# Mutating a nanobody against the XisI protein

The target was the XisI protein from Thiotrichaceae.

Target sequence: MVELIRKAIKTLINRHATYKSRNPQIERQKLIDTEHDHYQLVTIGWHNDKRVYHCSIHLDIKDEKIWIQQNLTESDLEEELIALGIAKKDIIYGFLPPYLRAR

Starting nanobody, numbered sequentially rather than by an antibody scheme: QVQLVESGGGLVQAGGSLRLSCVVSGSIPLVLFMGWYRQAPGKQRELVAAILNSGGTSYVDSVKGRFTISKDNAKKTVYLQMNSLKPEDTADYFCNLNATGPELETVWGQGTQVTVSS

A model of the two together, with the target as the first chain:
């Protein structure tokens, strides 16, 4: 049920995008590509004289599974996806080596 | 710059236990996970345990149920509790940060030797 998976991912990305930065020079941008199923939350801006640019969250859909490709937050995205109705077996930690992905 | 200091290794009989510690200091970058690696003579270094920012953990099958990775954020310390040690666990053990970005340079510590005698 890919459409349910897409809805869960968009809900999660929207939720994280609404967390306000205390620094007004920082914004979060949602990059939503439902055509190829790539979903990112990017943090962009400036902290004093330092450029801030990084992907905070990156999720892919591959073979009806959610791949967590990037999570630089302290949130447990797996728990959030499970709460949104995704089966644990359908969530993969893509940023871990293949031999550590088993639960 | 990041500095990593491992300790707690030694010689132990099969079936015994050791607790490794890794003190992390300096400018810690954004990381995906913190991990314990090991390198046996003539083999490549391998990641055996990982701890995520959320506190979740992952292990290779050969140590699952025997090793436990944990962290103490206040002490900036990562631990590896090793129980039911086997001669196959004999290796140099290293901790490290798995960070993102092409310009990131991970500095390895000296490691700590674990020798398990039968």
């Amino acid at each position: 049920m890919v459409e349910l998976i897409r809805k869960a991912i968009k809900t999660l990305i929207n939720r994280h995008a609404t967390y306000k930065s205390r620094n007004p020079q920082i914004e979060r941008q949602k990059l939503i590509d439902t055509e190829h199923d790539h979903y990112q939350l990017v943090t962009i801006g400036w902290h004093n004289d330092k450029r801030v640019y990084h992907c905070s969250i990156h999720l892919d859909i591959k073979d009806e599974k959610i791949w967590i490709q990037q999570n630089l937050t302290e949130s447990d995205l797996e728990e959030e996806l499970i709460a949104l109705g995704i089966a644990k077996k359908d969530i993969i930690y893509g940023f871990l080596p293949p031999y550590l992905r088993a639960r | 710059q990041v500095q990593l200091v491992e300790s707690g290794g030694g010689l132990v009989q099969a079936g015994g236990s050791l607790r490794l510690s890794c003190v992390v200091s300096g400018s810690i970058p954004l990381v995906l996970f913190m991990g314990w690696y090991r390198q046996a003579p003539g083999k490549q270094r391998e990641l055996v345990a990982a701890i995520l920012n959320s506190g979740g953990t992952s292990y290779v099958d050969s140590v699952k149920g025997r090793f436990t990775i944990s962290k103490d954020n206040a002490k900036k310390t990562v631990y590896l509790q090793m129980n039911s040690l086997k001669p196959e666990d004999t290796a140099d053990y290293f901790c490290n940060l798995n960070a993102t970005g092409p310009e990131l340079e991970t500095v390895w510590g000296q490691g700590t030797q674990v020798t398990v005698s039968s």

All structures and binding effects described here came from computed models of the complex, not from measurements.

## Variant 1: L32F and N53H

In the starting nanobody, which was the first baseline, L32 in CDR1 lay against target Q70, L72 and F95, while N53 in CDR2 grazed the target loop from N71 to E74. The double mutant was a far poorer predicted binder and was dropped. It could not be placed reliably on the target, so no contacts explained the loss.

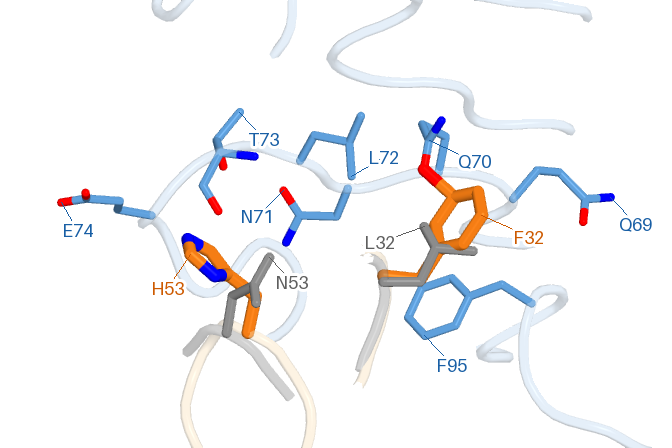
L32F and N53H near target Q70, L72, E74 and F95, with old side chains gray, new ones orange and target residues blue. Only one of the repeated predictions is pictured each time, with dashes for its possible hydrogen bonds; the discussion ignores those that don't recur across predictions.

## Variant 2: I28V

I28 in CDR1 had no stable contact with the target. Shortening it to valine was predicted to be tolerated, without gain, and the baseline stayed. Valine made no stable contact either, which probably explained why the lost methyl group mattered so little.

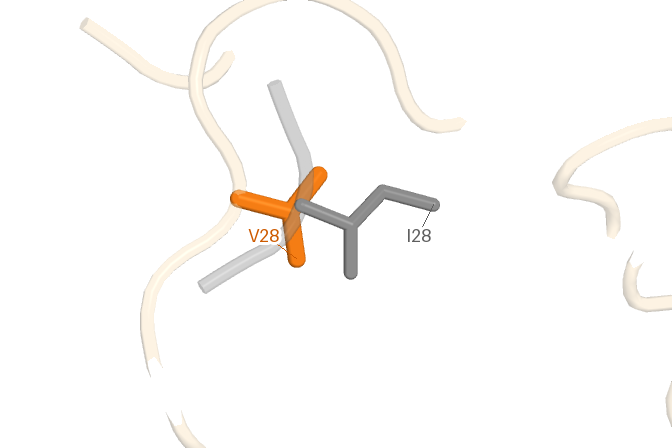
I28V, with no target residue near enough to be drawn.

## Variant 3: F33Y

F33 in CDR1 rested on target F95 and L96. Tyrosine left predicted binding about the same and was not adopted. Its ring met the same residues, suggesting that the added hydroxyl neither helped nor hindered.

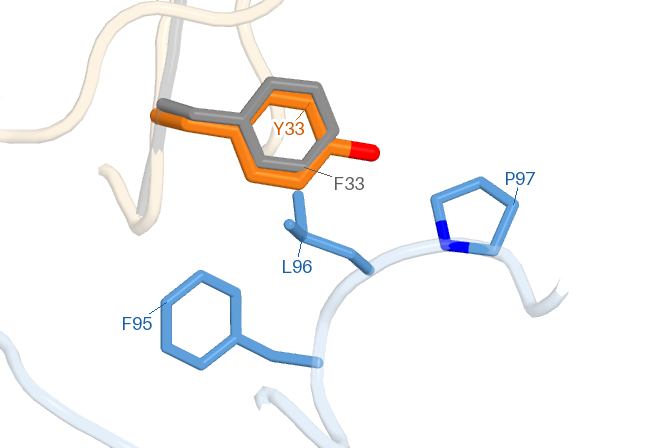
F33Y beside target F95, L96 and P97.

## Variant 4: N53A

Binder N53 had only light contact with target N71, L72, T73 and E74. Alanine was predicted to impair binding and was discarded. The modelled placement was uncertain, leaving it unclear what the smaller side chain had given up.

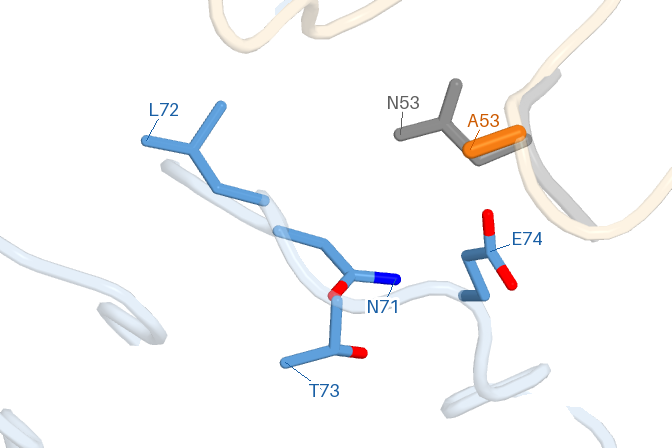
N53A beside the target loop from N71 to E74.

## Variant 5: L32F

Binder L32, which touched target Q70, L72 and F95, was now mutated alone. Phenylalanine was predicted to be damaging, so leucine stayed. A rigid ring may have fitted poorly here, although there was no dependable structure to show it. The loss was smaller than in variant 1, suggesting that N53H had added to the harm there.

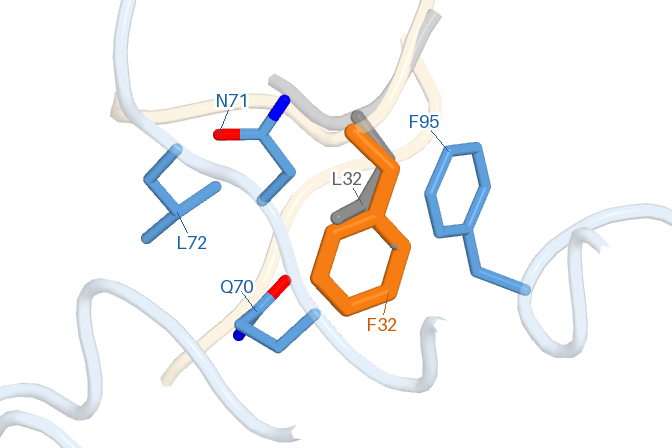
L32F among target Q70, N71, L72 and F95.

## Variant 6: V31F and S58H

V31 in CDR1 brushed target L72, while S58 in CDR2 touched target L100 and hydrogen-bonded to its backbone. Together the mutations were predicted to strengthen binding greatly, and this variant became the baseline.

Binder F31 still only brushed L72. H58 gave up the hydrogen bond but lay against target Y93, L96 and L100, and binder N53 settled against target E74. A ring covering more of that hydrophobic patch than serine could was a plausible source of the gain, but neither mutation was tested alone.

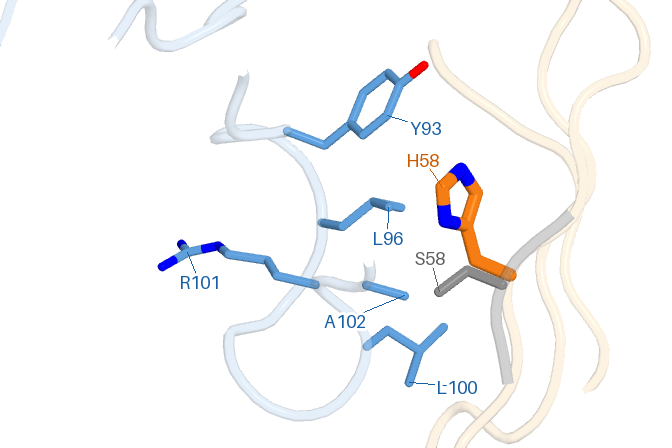
S58H beside target Y93, L96 and L100.

## Variant 7: N53K and S54Y

In CDR2, N53 contacted target E74 and S54 contacted target D76. The variant was a poorer predicted binder than the baseline and was set aside. K53 formed a salt bridge with E74, and Y54 lay along target S75 and D76. The bulky tyrosine may have cost more beside this polar loop than the new charge pair returned, though their effects were not separated.

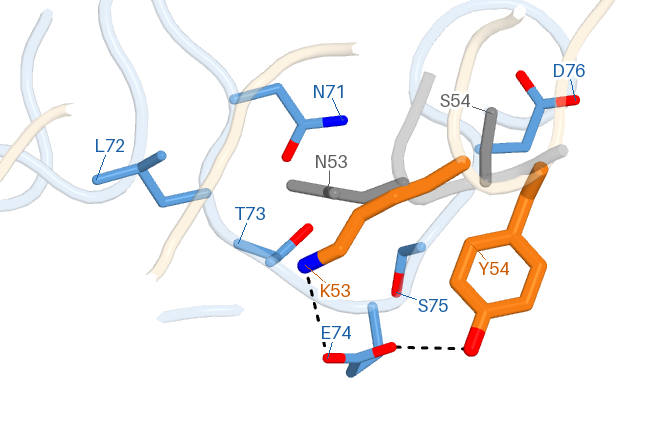
N53K and S54Y near target E74, S75 and D76.

## Variant 8: H58F

Binder H58 sat against target Y93, L96 and L100. Phenylalanine was predicted to be tolerated but no better, so histidine remained. The new ring covered the same residues, although framework L47 lost a backbone hydrogen bond to target Y99 and framework V60 lost contact with target L100. A flat ring seemed to matter more here than histidine's polar nitrogens.

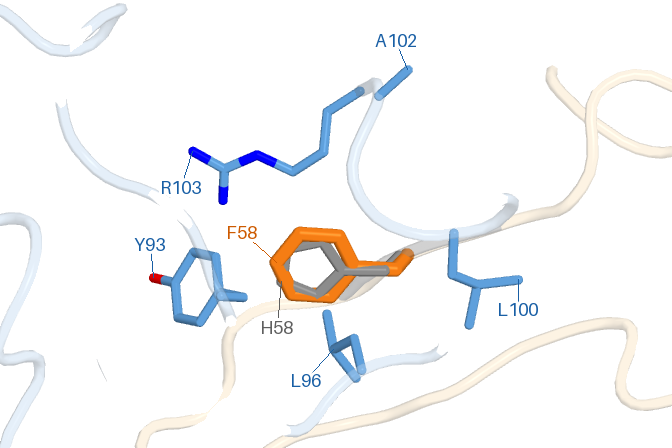
H58F beside target Y93, L96 and L100.

## Variant 9: F33Y and G56K

Binder F33 touched target F95 and L96, whereas G56 in CDR2 had no lasting contact. The pair was predicted to improve binding, and both mutations entered the baseline.

Y33 kept the old ring's contacts, while K56 reached target D76, E78 and E79 and formed salt bridges with them. Because F33Y alone had been neutral in variant 3, the lysine probably supplied the gain. Its long, flexible side chain brought a positive charge to an acidic cluster that glycine could not reach.

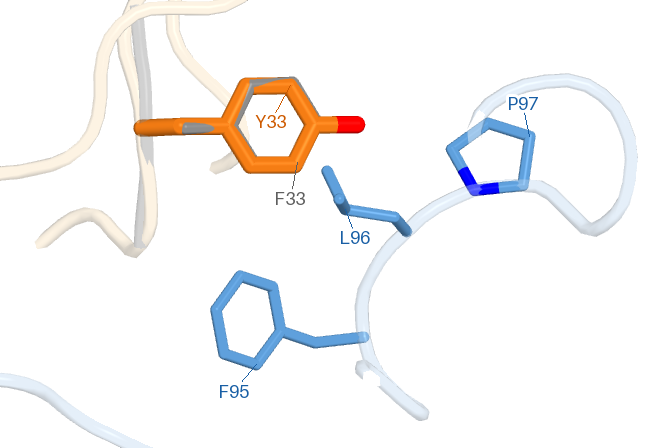
F33Y next to target F95, L96 and P97.

## Variant 10: L30G and H58N

L30 in CDR1 lay against target H54 and L72, and binder H58 against target Y93 and L96. These mutations were predicted to weaken binding severely and were not kept. G30 had no steady contact, and N58 touched target L96 and L100 but no longer Y93. Nonpolar contact was lost in separate parts of the interface, and either loss could have dominated.

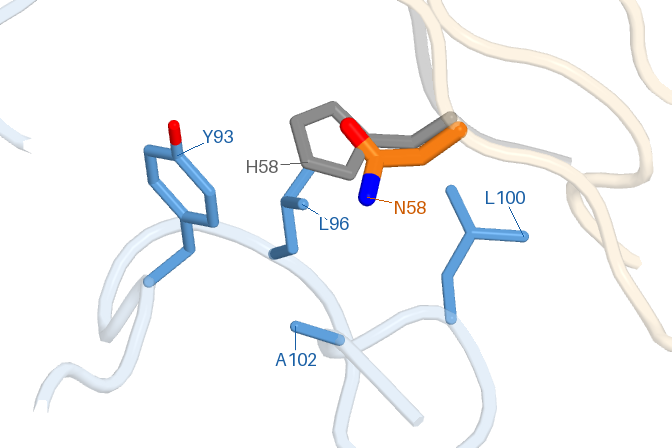
H58N near target Y93, L96 and L100.

## Variant 11: S54E and K56N

Binder S54 touched target D76, and binder K56 paired with the charges of target D76, E78 and E79. The result was a poorer predicted binder, leaving the baseline unchanged. E54 put a negative charge close to D76, while N56 offered a hydrogen bond to D76 in place of the salt bridges. Both changes plausibly worsened the match to this acidic surface.

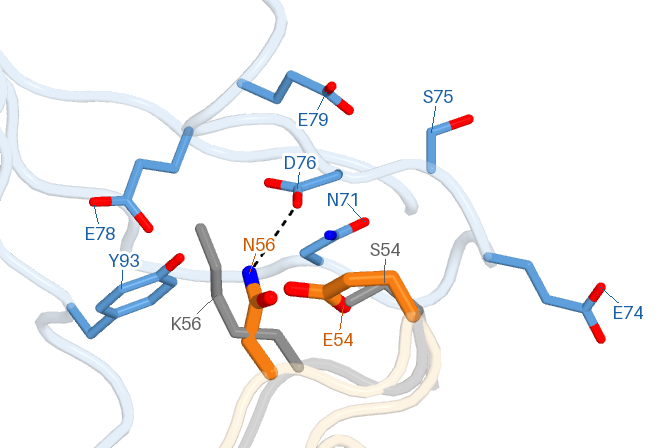
S54E and K56N near target D76, E78 and E79.

## Variant 12: S54V

Here binder S54, next to target D76, was the only residue changed. Valine was predicted to impair binding and was rejected. It still touched D76, and binder K56 gained contact with target E79, but binder N53 came away from target E74. A branched, nonpolar side chain probably suited the aspartate's surroundings less well than a small polar one.

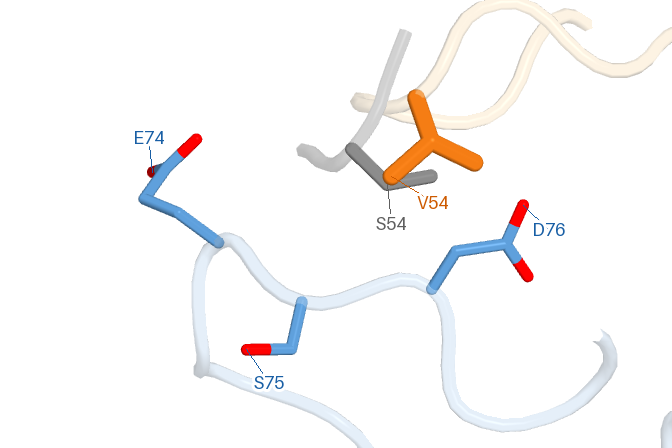
S54V beside target E74, S75 and D76.

## Variant 13: A50F

A50 in CDR2 only just reached target L96 and L100. Phenylalanine was predicted to be highly damaging, and alanine stayed.

The ring did press against both leucines, and binder K56 gained a hydrogen bond to target Y93. However, binder L32 lost target Q70, and binder L47 lost both its contact with target P97 and its backbone hydrogen bond to Y99. The ring probably needed more room than existed and pushed the partners out of register.

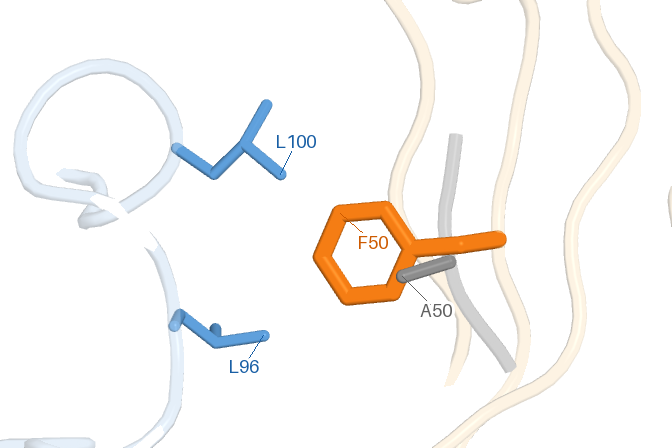
A50F facing target L96 and L100.

## Variant 14: N53L

Binder N53 rested against target E74. With leucine, predicted binding was essentially unchanged, and the baseline was retained. L53 spread across target L72, T73 and E74, while binder L30 lost its contact with L72, so the gain and loss may have cancelled. Asparagine's amide was apparently not essential in this baseline.

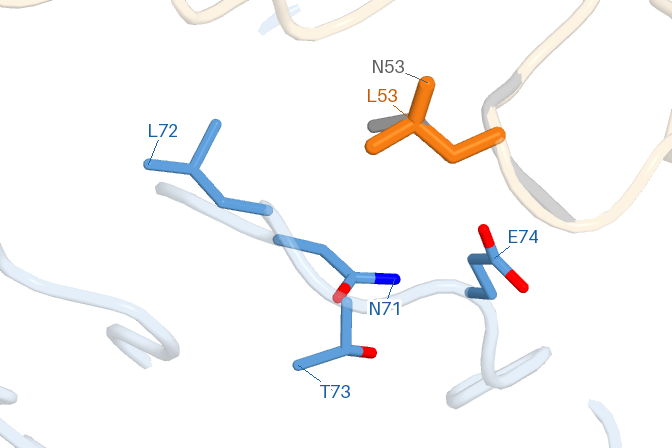
N53L along target N71, L72, T73 and E74.

## Variant 15: L32R

By now binder L32 contacted target Q70, N71, L72 and F95. Arginine was predicted to be advantageous and joined the baseline.

R32 no longer lay against N71 or L72, but it kept Q70 and F95 and added a hydrogen bond to Q70. Its flexible nonpolar stem and polar tip probably suited this mixed surface. The phenylalanine tried in the starting nanobody had offered neither that flexibility nor a side-chain hydrogen-bond donor.

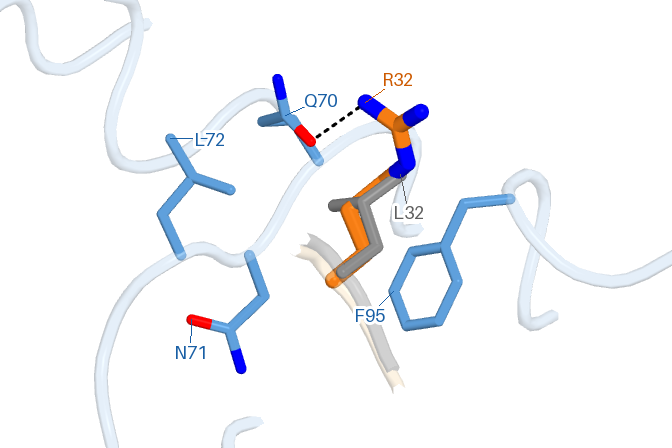
L32R among target Q70, N71, L72 and F95.

## Variant 16: L30F and Y33I

In CDR1, L30 touched target H54 and L72, and Y33 touched target F95 and L96. This combination gave a much poorer predicted binder and was dropped.

F30 kept the same partners, but I33 reached only F95. Binder R32 also lost its hydrogen bond to target Q70, and binder N53 and V60 parted from target E74 and L100, respectively. Such scattered losses suggested a shift of the whole interface, which either mutation might have caused.

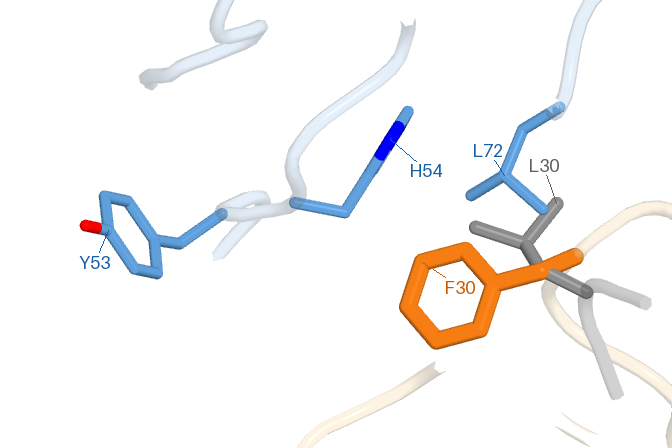
L30F near target Y53, H54 and L72.

## Variant 17: N53E and T100M

Binder N53 contacted target E74, and T100 in CDR3 contacted target L72. The mutations were predicted to weaken binding, and neither was carried forward. M100 still touched L72, while E53 placed its negative charge beside that of E74. Binder K56 lay closer against target E78 and E79 but lost its salt bridge to E78. Repulsion was a likely cause, though a cost from methionine could not be excluded.

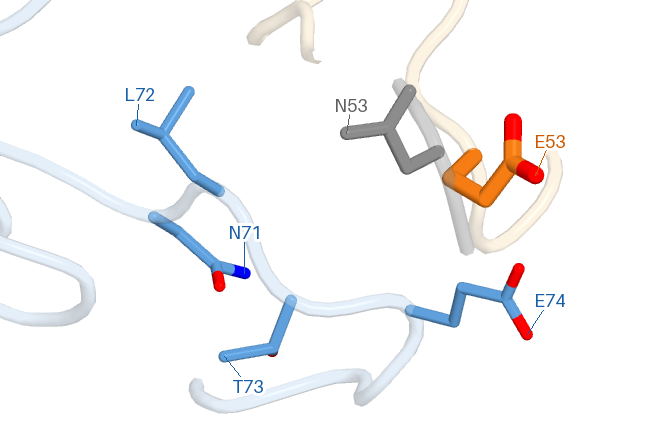
N53E beside the target loop from N71 to E74.

## Variant 18: H58G and T100S

Binder H58 covered target Y93 and L96, and binder T100 touched target L72. Shrinking both was predicted to impair binding, so the baseline stood. S100 maintained the L72 contact, whereas G58 merely skimmed target L100. Removal of the ring was the likelier explanation, although the mutations were not tested apart.

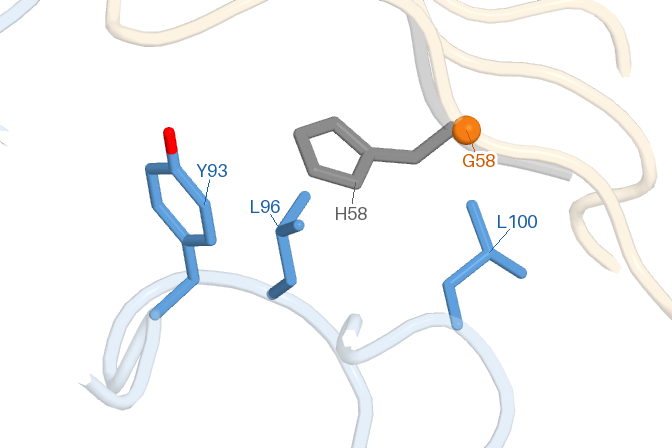
H58G near target Y93, L96 and L100.

## The resulting design

The best design was variant 15, which carried V31F, L32R, F33Y, G56K and S58H. It was a far better predicted binder than the starting nanobody, and its interface was modelled with confidence.

Final sequence: QVQLVESGGGLVQAGGSLRLSCVVSGSIPLFRYMGWYRQAPGKQRELVAAILNSGKTHYVDSVKGRFTISKDNAKKTVYLQMNSLKPEDTADYFCNLNATGPELETVWGQGTQVTVSS

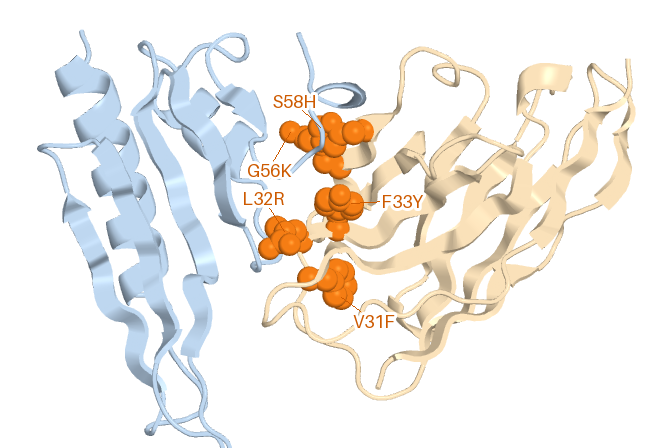
The final complex, with the target pale blue, the binder pale orange and the side chains that differ from the start as orange spheres.

## What the predictions favored against XisI

On the target's hydrophobic surface of Y93, F95, L96 and L100, the predictions favored rings at binder positions 33 and 58. Phenylalanine and tyrosine served about equally at 33, as did histidine and phenylalanine at 58. Binder L52 also met target Y93 and F95, framework L47 and V60 engaged target Y99 and L100, and framework D61 formed a salt bridge with target R103, although these positions were never mutated.

Along the acidic stretch from target E74 to E79, the models favored lysine at binder position 56, a small polar serine at 54, and asparagine or leucine at 53. Near target Q70 they preferred a flexible hydrogen-bond donor, arginine, at binder position 32. Binder L30 and T100 covered target L72, while the separate value of binder F31 remained unknown.

The predictions argued most directly against phenylalanine at binder positions 32 and 50, valine at 54 and alanine at 53. Paired mutations added less certain warnings against acidic residues at 53 or 54, replacing L30, and removing the ring at 33 or 58. Overall, they favored side chains that matched the local charge and shape without dislodging contacts elsewhere.